# Fitting a minibinder to a solute-binding protein

This site asks a binder to handle two kinds of chemistry at once. Aromatic rings and prolines offer nonpolar surface to cover, but beside them lie charged side chains and loop backbone, which are costly to strip of water without supplying new partners. The target is a solute-binding protein family 3/N-terminal domain-containing protein from Alphaproteobacteria, and the design is a 94-residue minibinder.

Target sequence: MNSRIAACLLVALSPLPAAAQQRPAVVSDEAFRVCGDPANMPFSNRDEGGFENKIAELIAAEVKLPLRYFWMPQGPGFVRNTLGTKLCDVIIGYASGADPVQNTNAYYKSAFVLVTKTGGPLDGVDRLSDERLKDKRIGLIAATPPSDYMLRYGLLPKAKSYPLIVDRRYDSPAEAMISDIVSGEIDAGILWGPNGGWFARQASAPLTVTALTHETNGPPMSFRITFGIRHGELEWKRRLNELIAGRQGEIDKILLGYGVPLLDDQDRPITKPRS

Starting binder: MKILKKKDKYATIELKLGDRKLYLSFFLSKKKDSLVVRIYEPGGSYPPSFREIKIKLEPDGSFELKSISNSDYTVEEIEEIIEVVKEVYRKYLA

Computed backbone of the complex, before any changes:
Amino acid sequence: MNSRIAACLLVALSPLPAAAQQRPAVVSDEAFRVCGDPANMPFSNRDEGGFENKIAELIAAEVKLPLRYFWMPQGPGFVRNTLGTKLCDVIIGYASGADPVQNTNAYYKSAFVLVTKTGGPLDGVDRLSDERLKDKRIGLIAATPPSDYMLRYGLLPKAKSYPLIVDRRYDSPAEAMISDIVSGEIDAGILWGPNGGWFARQASAPLTVTALTHETNGPPMSFRITFGIRHGELEWKRRLNELIAGRQGEIDKILLGYGVPLLDDQDRPITKPRS
Amino acid sequence: MKILKKKDKYATIELKLGDRKLYLSFFLSKKKDSLVVRIYEPGGSYPPSFREIKIKLEPDGSFELKSISNSDYTVEEIEEIIEVVKEVYRKYLA
Repeated sequence: MNSRIAACLLVALSPLPAAAQQRPAVVSDEAFRVCGDPANMPFSNRDEGGFENKIAELIAAEVKLPLRYFWMPQGPGFVRNTLGTKLCDVIIGYASGADPVQNTNAYYKSAFVLVTKTGGPLDGVDRLSDERLKDKRIGLIAATPPSDYMLRYGLLPKAKSYPLIVDRRYDSPAEAMISDIVSGEIDAGILWGPNGGWFARQASAPLTVTALTHETNGPPMSFRITFGIRHGELEWKRRLNELIAGRQGEIDKILLGYGVPLLDDQDRPITKPRS
Repeated sequence: MKILKKKDKYATIELKLGDRKLYLSFFLSKKKDSLVVRIYEPGGSYPPSFREIKIKLEPDGSFELKSISNSDYTVEEIEEIIEVVKEVYRKYLA
């Protein structure tokens, strides 16, 4: 029982690959794990019917990993209670900013929109300073940037405010606002672009969706939307940026298919997929 | 702090608070006895929204914080915001 027993101790080579792999990234290599909202159409829902769900499917297919969701309603503490738990690795829609996430490159830009009846008296209105809006009944979502501009232009006295926070399983303020435009309860409505575009497309009458890109010197009315990830995950960020760049045309097709008003860096409409 | 707009009873600023970038809109009442500050933070929720601070302006020049909407700001962050609010009021709104 000589040198050959000592050769069996060469099993020590087992630790070599394991030691190099002992600190796997928190980011899963077994699944594409998305932090998702279970009830927030057109963005996302548990049935995976939203455009963020379709973008997630596209990315998961590209990286050849099964798609998994950690479901949580959006709201205060969303990042802490999703990315922070390390049960998911990416938020598909996060406006460019800073804390609490690290942003990827933007995959789209959109704006608040004015929604009006097509062919109606407000056709062609593209800014809140337009005199045709005076004395009109204009809908807005409470506690959002449009209210500052409506105050500035004297539009609040006849405004109809819709709630920001609701149980979205049962209520959609955006849908209610669109219904009120169609019925004539209000003359126009202001919505975040994806909401305005998608719900206007669902309406029983033709509606026009116009990006409000002329509002300046106040809170932003347009936002670059990114994937949100944990701070310090630089390789994950690089990989996601490559995936966005490589699939921008397909991402645009999904977004345009949901009626999302897309803007370039000069706030000009993007009406065809970028390549 | 960067001033984006000022006019009579209204101002808007861009503020960096640590690593956070905030937009503050200031609304001084007609009687100049109250001030509402709306804080917009890019990122997060859909649709983008604000938090609100309501301040009573006392005759002796002091600020009384009447309310702050539900927020995740620390005490230190609130204190820094209040100091900025005082500076903007004194310099541009008073």

Nothing here is measured experimentally; all structures and binding effects are computational predictions. Each round modifies the parent, the best design so far, and is compared with it.

## Round 1: Y40N/E41S/G43H/S49A

Binder Tyr40, on strand 4, lies against target Pro145, Asp148 and Pro219 and hydrogen-bonds to the aspartate. Binder Glu41 has no consistent partner, while Gly43 and Ser49 only graze the target.

The combination is predicted to be deleterious. No reliable binding geometry emerges, so the loss of the tyrosine is a plausible cause but cannot be separated from the other substitutions.

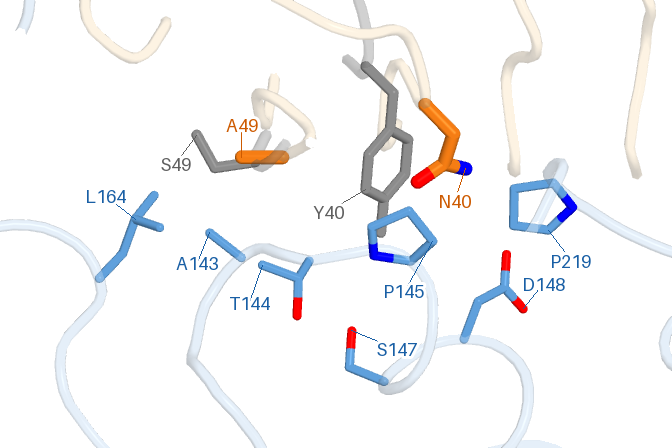
Y40N and S49A near target Ala143, Pro145 and Asp148, with old side chains gray, new ones orange and target residues blue. In every panel, a dashed line is a polar contact in that particular model; the text counts only contacts that most of the models share.

## Round 2: S45L

Ser45, in the binder loop between strands 4 and 5, just brushes target Gln74.

Leucine comes out ahead in the prediction and enters the parent. It rests against target Gln74, Phe78 and Tyr94, although binder Phe50 loses touch with target Thr144. The added carbon probably covers surface that serine leaves exposed.

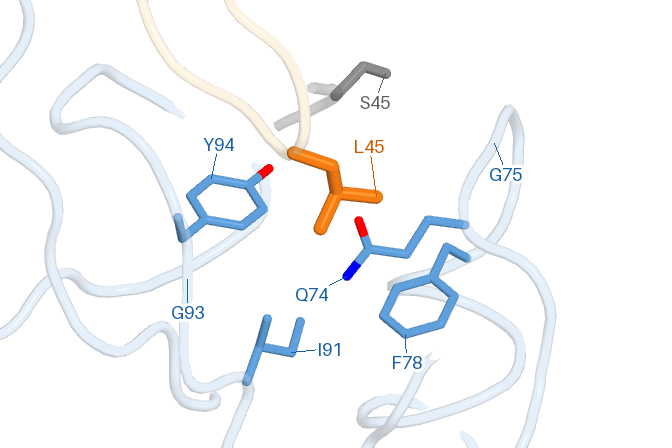
S45L beside target Gln74, Phe78 and Tyr94.

## Round 3: P48F

In this parent, binder Pro48 begins strand 5 and contacts target Phe223.

The substitution is predicted to be strongly beneficial and is carried forward. The new ring keeps that contact and adds target Phe112, Ala143, Thr144 and Pro145. Binder Tyr40 now meets target Thr144, and binder Pro42 and Pro47 meet target Phe223. Filling this largely nonpolar recess appears to outweigh a lost backbone hydrogen bond between binder Phe50 and target Ala143.

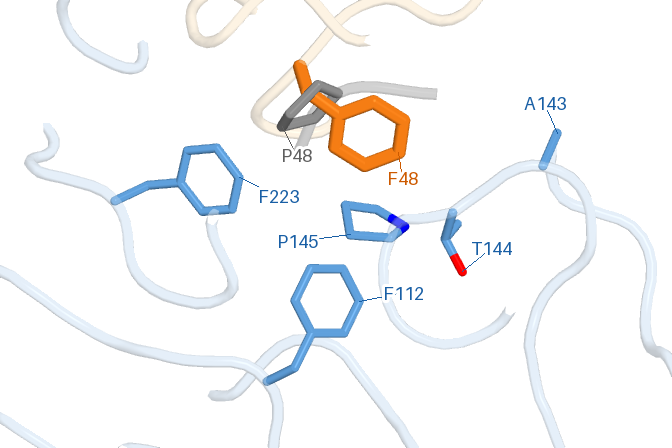
P48F among target Phe112, Thr144, Pro145 and Phe223.

## Round 4: K7E

Binder Lys7, on strand 1, makes no persistent contact with the target.

Reversing its charge is predicted to be neutral, and the parent stays. Glu7 only skims target Arg152, perhaps too loosely for the opposite charges to matter. Binder Lys5 gains contact with that arginine, while binder Leu4 leaves target Asn217.

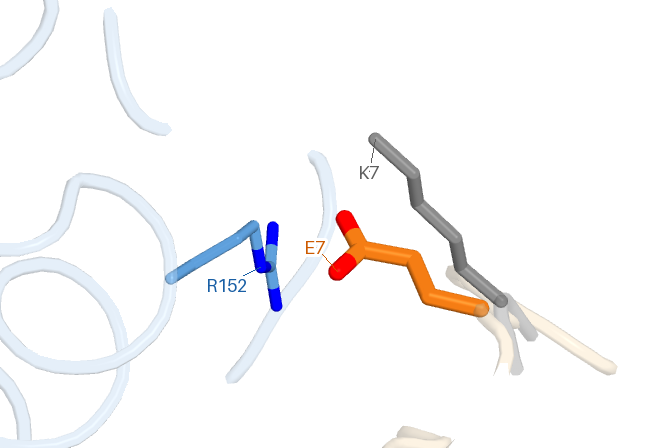
K7E alongside target Arg152.

## Round 5: K5H/P42H/Y46L/F50E

Binder Lys5 touches target Asn217, and binder Pro42 sits against target Pro220 and Phe223. Binder Tyr46 and Phe50 contact target Leu164 and Ala143, respectively.

This variant comes out far behind in the prediction. His5 shifts to target Arg152, Leu46 meets target Trp192, Glu50 stays on target Ala143, and His42 makes only glancing contacts. The salt bridge from binder Arg38 to target Asp148 also disappears. Losing it along with the proline's fit may explain the drop, though no single substitution can be blamed.

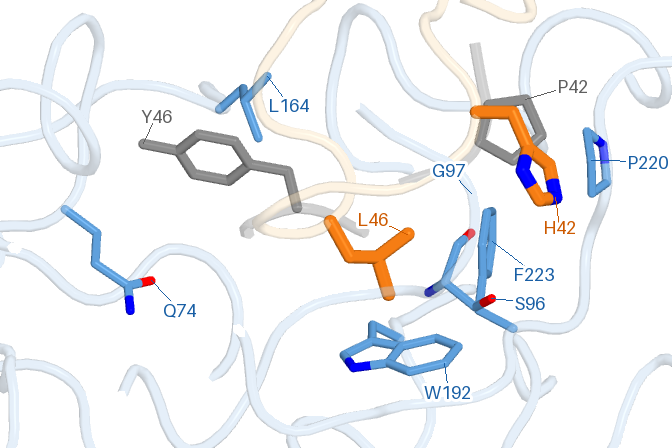
P42H and Y46L with target Leu164, Trp192, Pro220 and Phe223.

## Round 6: Y10M/T12D/F48L/F50I

On binder strand 2, Tyr10 leans on target Arg152 and Thr12 on target Gly218. On strand 5, Phe48 occupies its recess and Phe50 covers target Ala143.

The set is predicted to be strongly deleterious, and the binder can no longer be placed with confidence. Removing three aromatic rings probably costs substantial packing, but their individual shares are unknown.

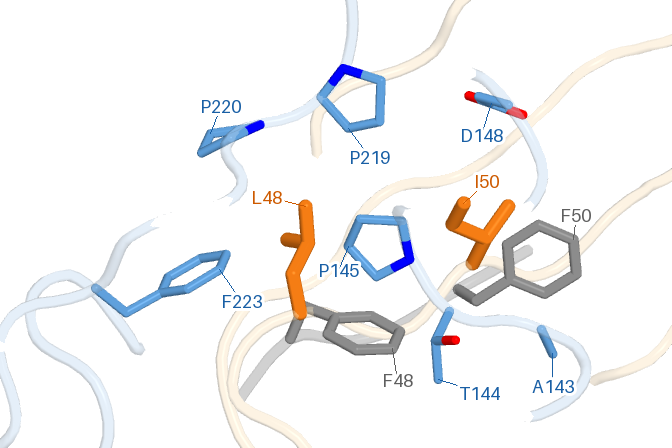
F48L and F50I near target Ala143, Thr144, Pro145 and Phe223.

## Round 7: Y46H

Tyr46, in the binder loop, rests on target Leu164.

Histidine comes out behind in the prediction. It hardly reaches target Gln74 and Arg168, while target Asp148 loses both its salt bridge to binder Arg38 and its contact with binder Phe27. The smaller, more polar ring may seat the loop differently, with effects that spread to the sheet.

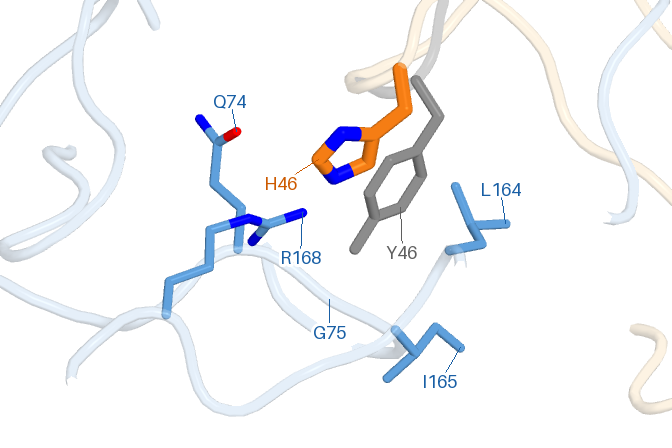
Y46H with target Gln74, Leu164 and Arg168.

## Round 8: L4H/T12Q/F27Y/G43M

Binder Leu4 and Thr12 touch target Asn217 and Gly218, respectively. Binder Phe27, on strand 3, covers Asp148 and Leu151 of a target helix, and binder Gly43 skirts the target loop from Ala95 to Ala98.

Together these are predicted to be strongly deleterious. No trustworthy model of the complex results. Crowding by larger side chains is possible, but there are no contacts to confirm it.

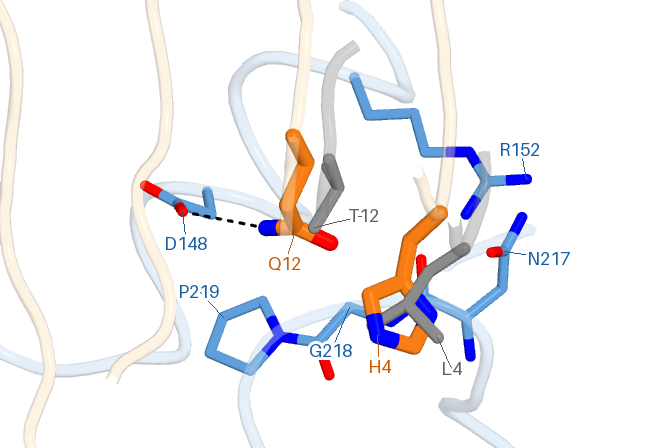
T12Q and L4H near target Arg152, Asn217 and Gly218.

## Round 9: F48K

Binder Phe48 is surrounded by target Phe112, Ala143, Thr144, Pro145 and Phe223.

Lysine comes out far behind in the prediction. It loses both target phenylalanines and only grazes the rest, and binder Pro42 parts from target Phe223. A flexible, charged side chain presumably cannot repay the cost of shedding water in this recess.

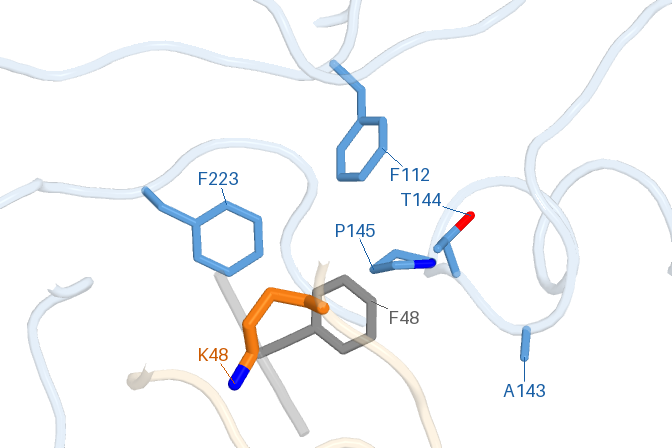
F48K among target Phe112, Ala143, Pro145 and Phe223.

## Round 10: P47Y

Pro47, at the end of the binder loop, lies against target Trp192 and Phe223.

Tyrosine here is predicted to be strongly deleterious. It contacts target Leu164 instead, while binder Leu4 and Tyr40 lose target Asn217 and Thr144, respectively. Proline likely provides a compact shape and a restrained backbone that tyrosine cannot reproduce.

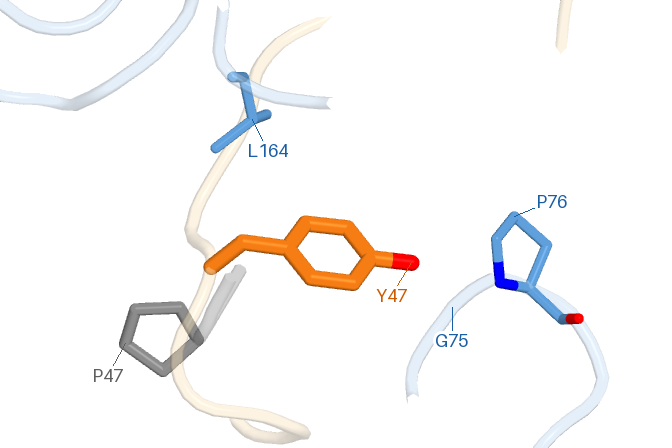
P47Y near target Gly75, Pro76 and Leu164, with the old binder superimposed on the new pose.

## Round 11: L4V

Binder Leu4, on strand 1, contacts target Asn217.

The shorter valine comes out behind in the prediction, although it keeps that contact. Binder Tyr10, Tyr40 and Pro47 lose some packing, whereas binder Thr12 and Phe50 gain hydrogen bonds and Phe48 reaches target Trp192. These mixed changes do not clearly explain the result.

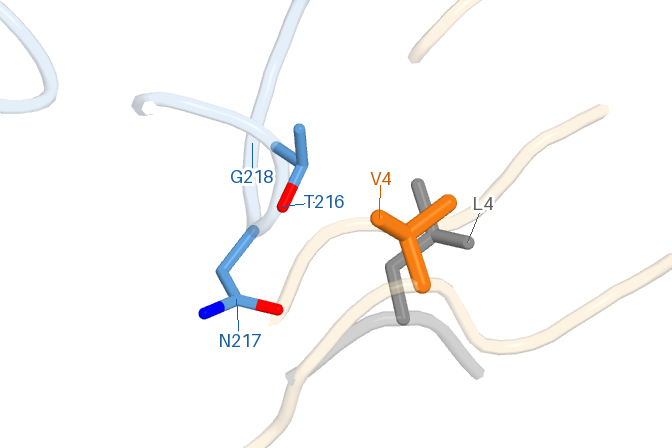
L4V beside target Thr216, Asn217 and Gly218.

## Round 12: P47S

Binder Pro47, which touches target Trp192 and Phe223, now gives way to a small polar residue.

The prediction puts serine far behind. It retains target Phe223 but loses Trp192. Since both a large and a small replacement fare badly, the proline ring itself seems to matter, through its fit, its rigidity or both.

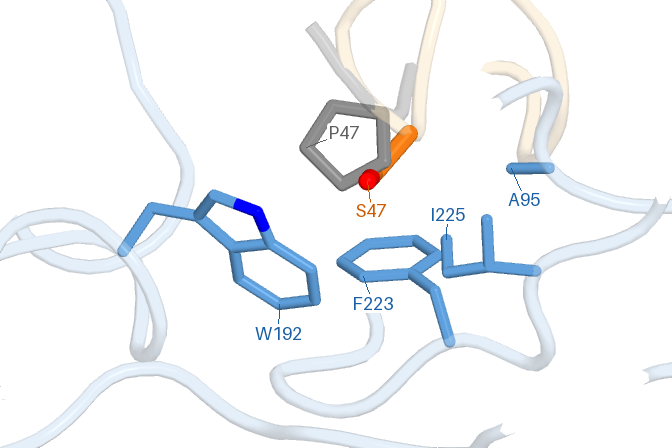
P47S with target Trp192, Phe223 and Ile225.

## Round 13: Y40E

Binder Tyr40 spans target Thr144, Pro145, Asp148 and Pro219, with a hydrogen bond to Asp148.

Glutamate is predicted to be strongly deleterious, leaving the binder's placement uncertain. It removes the ring and would put a negative charge beside the target aspartate, so lost packing and repulsion probably both contribute. This supports the suspicion about Y40N in round 1.

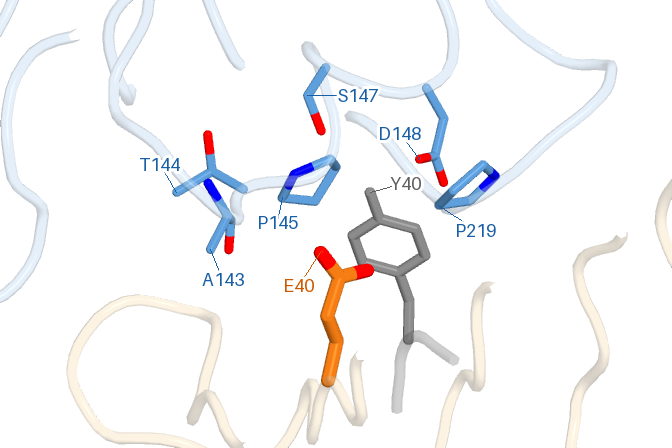
Y40E near target Thr144, Pro145, Asp148 and Pro219.

## Round 14: K5A/K7E/N70E/I78L

Binder Lys5 touches target Asn217. The binder's Lys7, loop residue Asn70 and helix residue Ile78 have no lasting target contacts.

The combination is predicted to be beneficial and becomes the parent. Ala5 still meets target Asn217, Glu7 forms a salt bridge with target Arg152, and binder Arg38 gains packing against target Asp148. Glu70 and Leu78 do not engage the target. K7E alone is neutral in round 4, so removing nearby Lys5 may free Glu7 to pair with the arginine, but the credit belongs to the whole set.

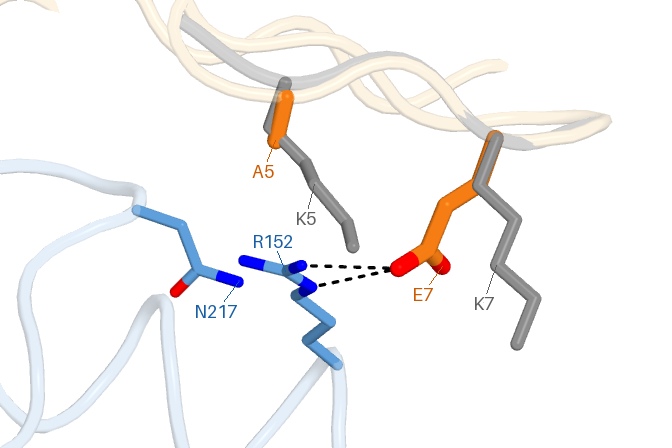
K5A and K7E with target Arg152 and Asn217.

## Round 15: L45T

Binder Leu45 lies against target Gln74, Phe78 and Tyr94.

Threonine comes out about level in the prediction, so leucine stays. Thr45 gives up target Phe78, keeps the other partners and hydrogen-bonds to Gln74. Binder Tyr46 trades its hydrogen bond to the target Gln74 backbone for contact with target Leu164. The gains and losses seem to cancel.

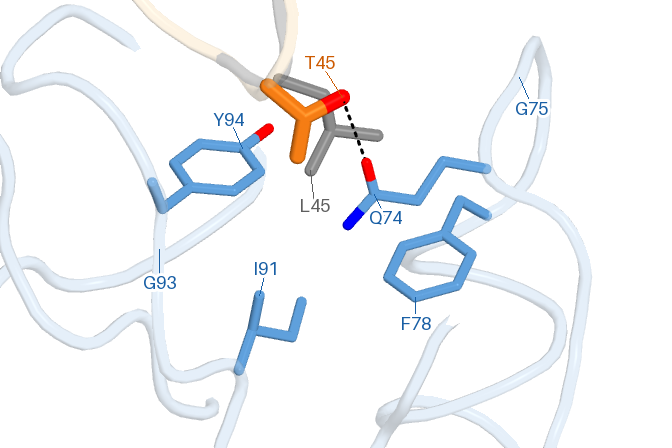
L45T beside target Gln74, Phe78 and Tyr94.

## Round 16: F48P

Binder Phe48, now touching target Phe112, Thr144, Pro145 and Phe223, reverts to the starting residue.

The reversion is predicted to be deleterious and is not kept. Pro48 retains only target Phe223, and binder Tyr40 loses its packing and hydrogen bond with target Thr144. Binder Phe50 recovers its backbone hydrogen bond to target Ala143, but this apparently cannot make up for the missing aromatic ring.

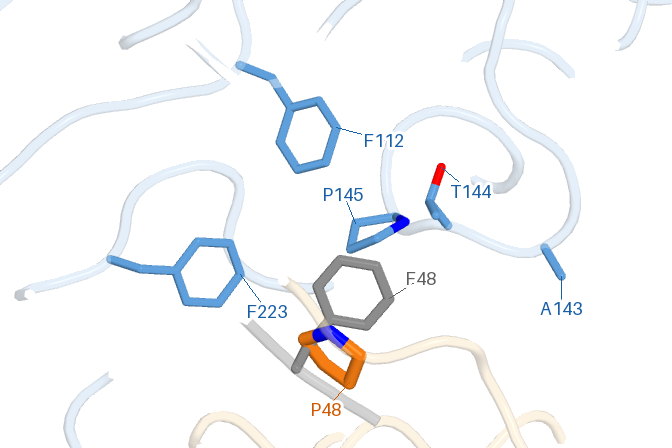
F48P among target Phe112, Thr144, Pro145 and Phe223.

## The final design and what the target favors

The best design is the round 14 parent, carrying K5A/K7E/S45L/P48F/N70E/I78L. It comes out far ahead of the start in the prediction, and its interface is modelled with confidence.

Final binder: MKILAKEDKYATIELKLGDRKLYLSFFLSKKKDSLVVRIYEPGGLYPFSFREIKIKLEPDGSFELKSISESDYTVEELEEIIEVVKEVYRKYLA

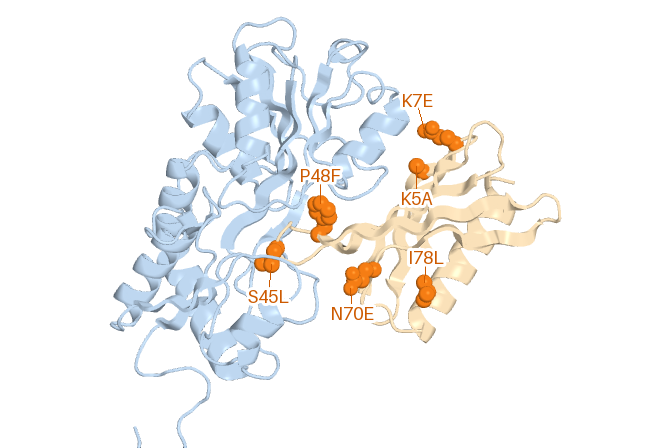
The final complex, with the target pale blue, the binder pale orange and side chains that differ from the start as orange spheres.

The predictions favor an interface built on binder positions 40, 47 and 48. They prefer phenylalanine at 48 against target Phe112, Pro145 and Phe223, proline at 47 against target Trp192 and Phe223, and tyrosine at 40 to combine packing with a hydrogen bond to target Asp148. Binder Ser25 and Arg38 also partner that aspartate, though neither is varied.

Around this core, the predictions favor leucine or threonine over serine at binder position 45, tyrosine over histidine at 46, and leucine over valine at 4. Glutamate at 7 can pair with target Arg152, but a predicted gain appears only alongside other substitutions. The changes to avoid most are a positive charge at 48, an acid at 40 and loss of the proline at 47.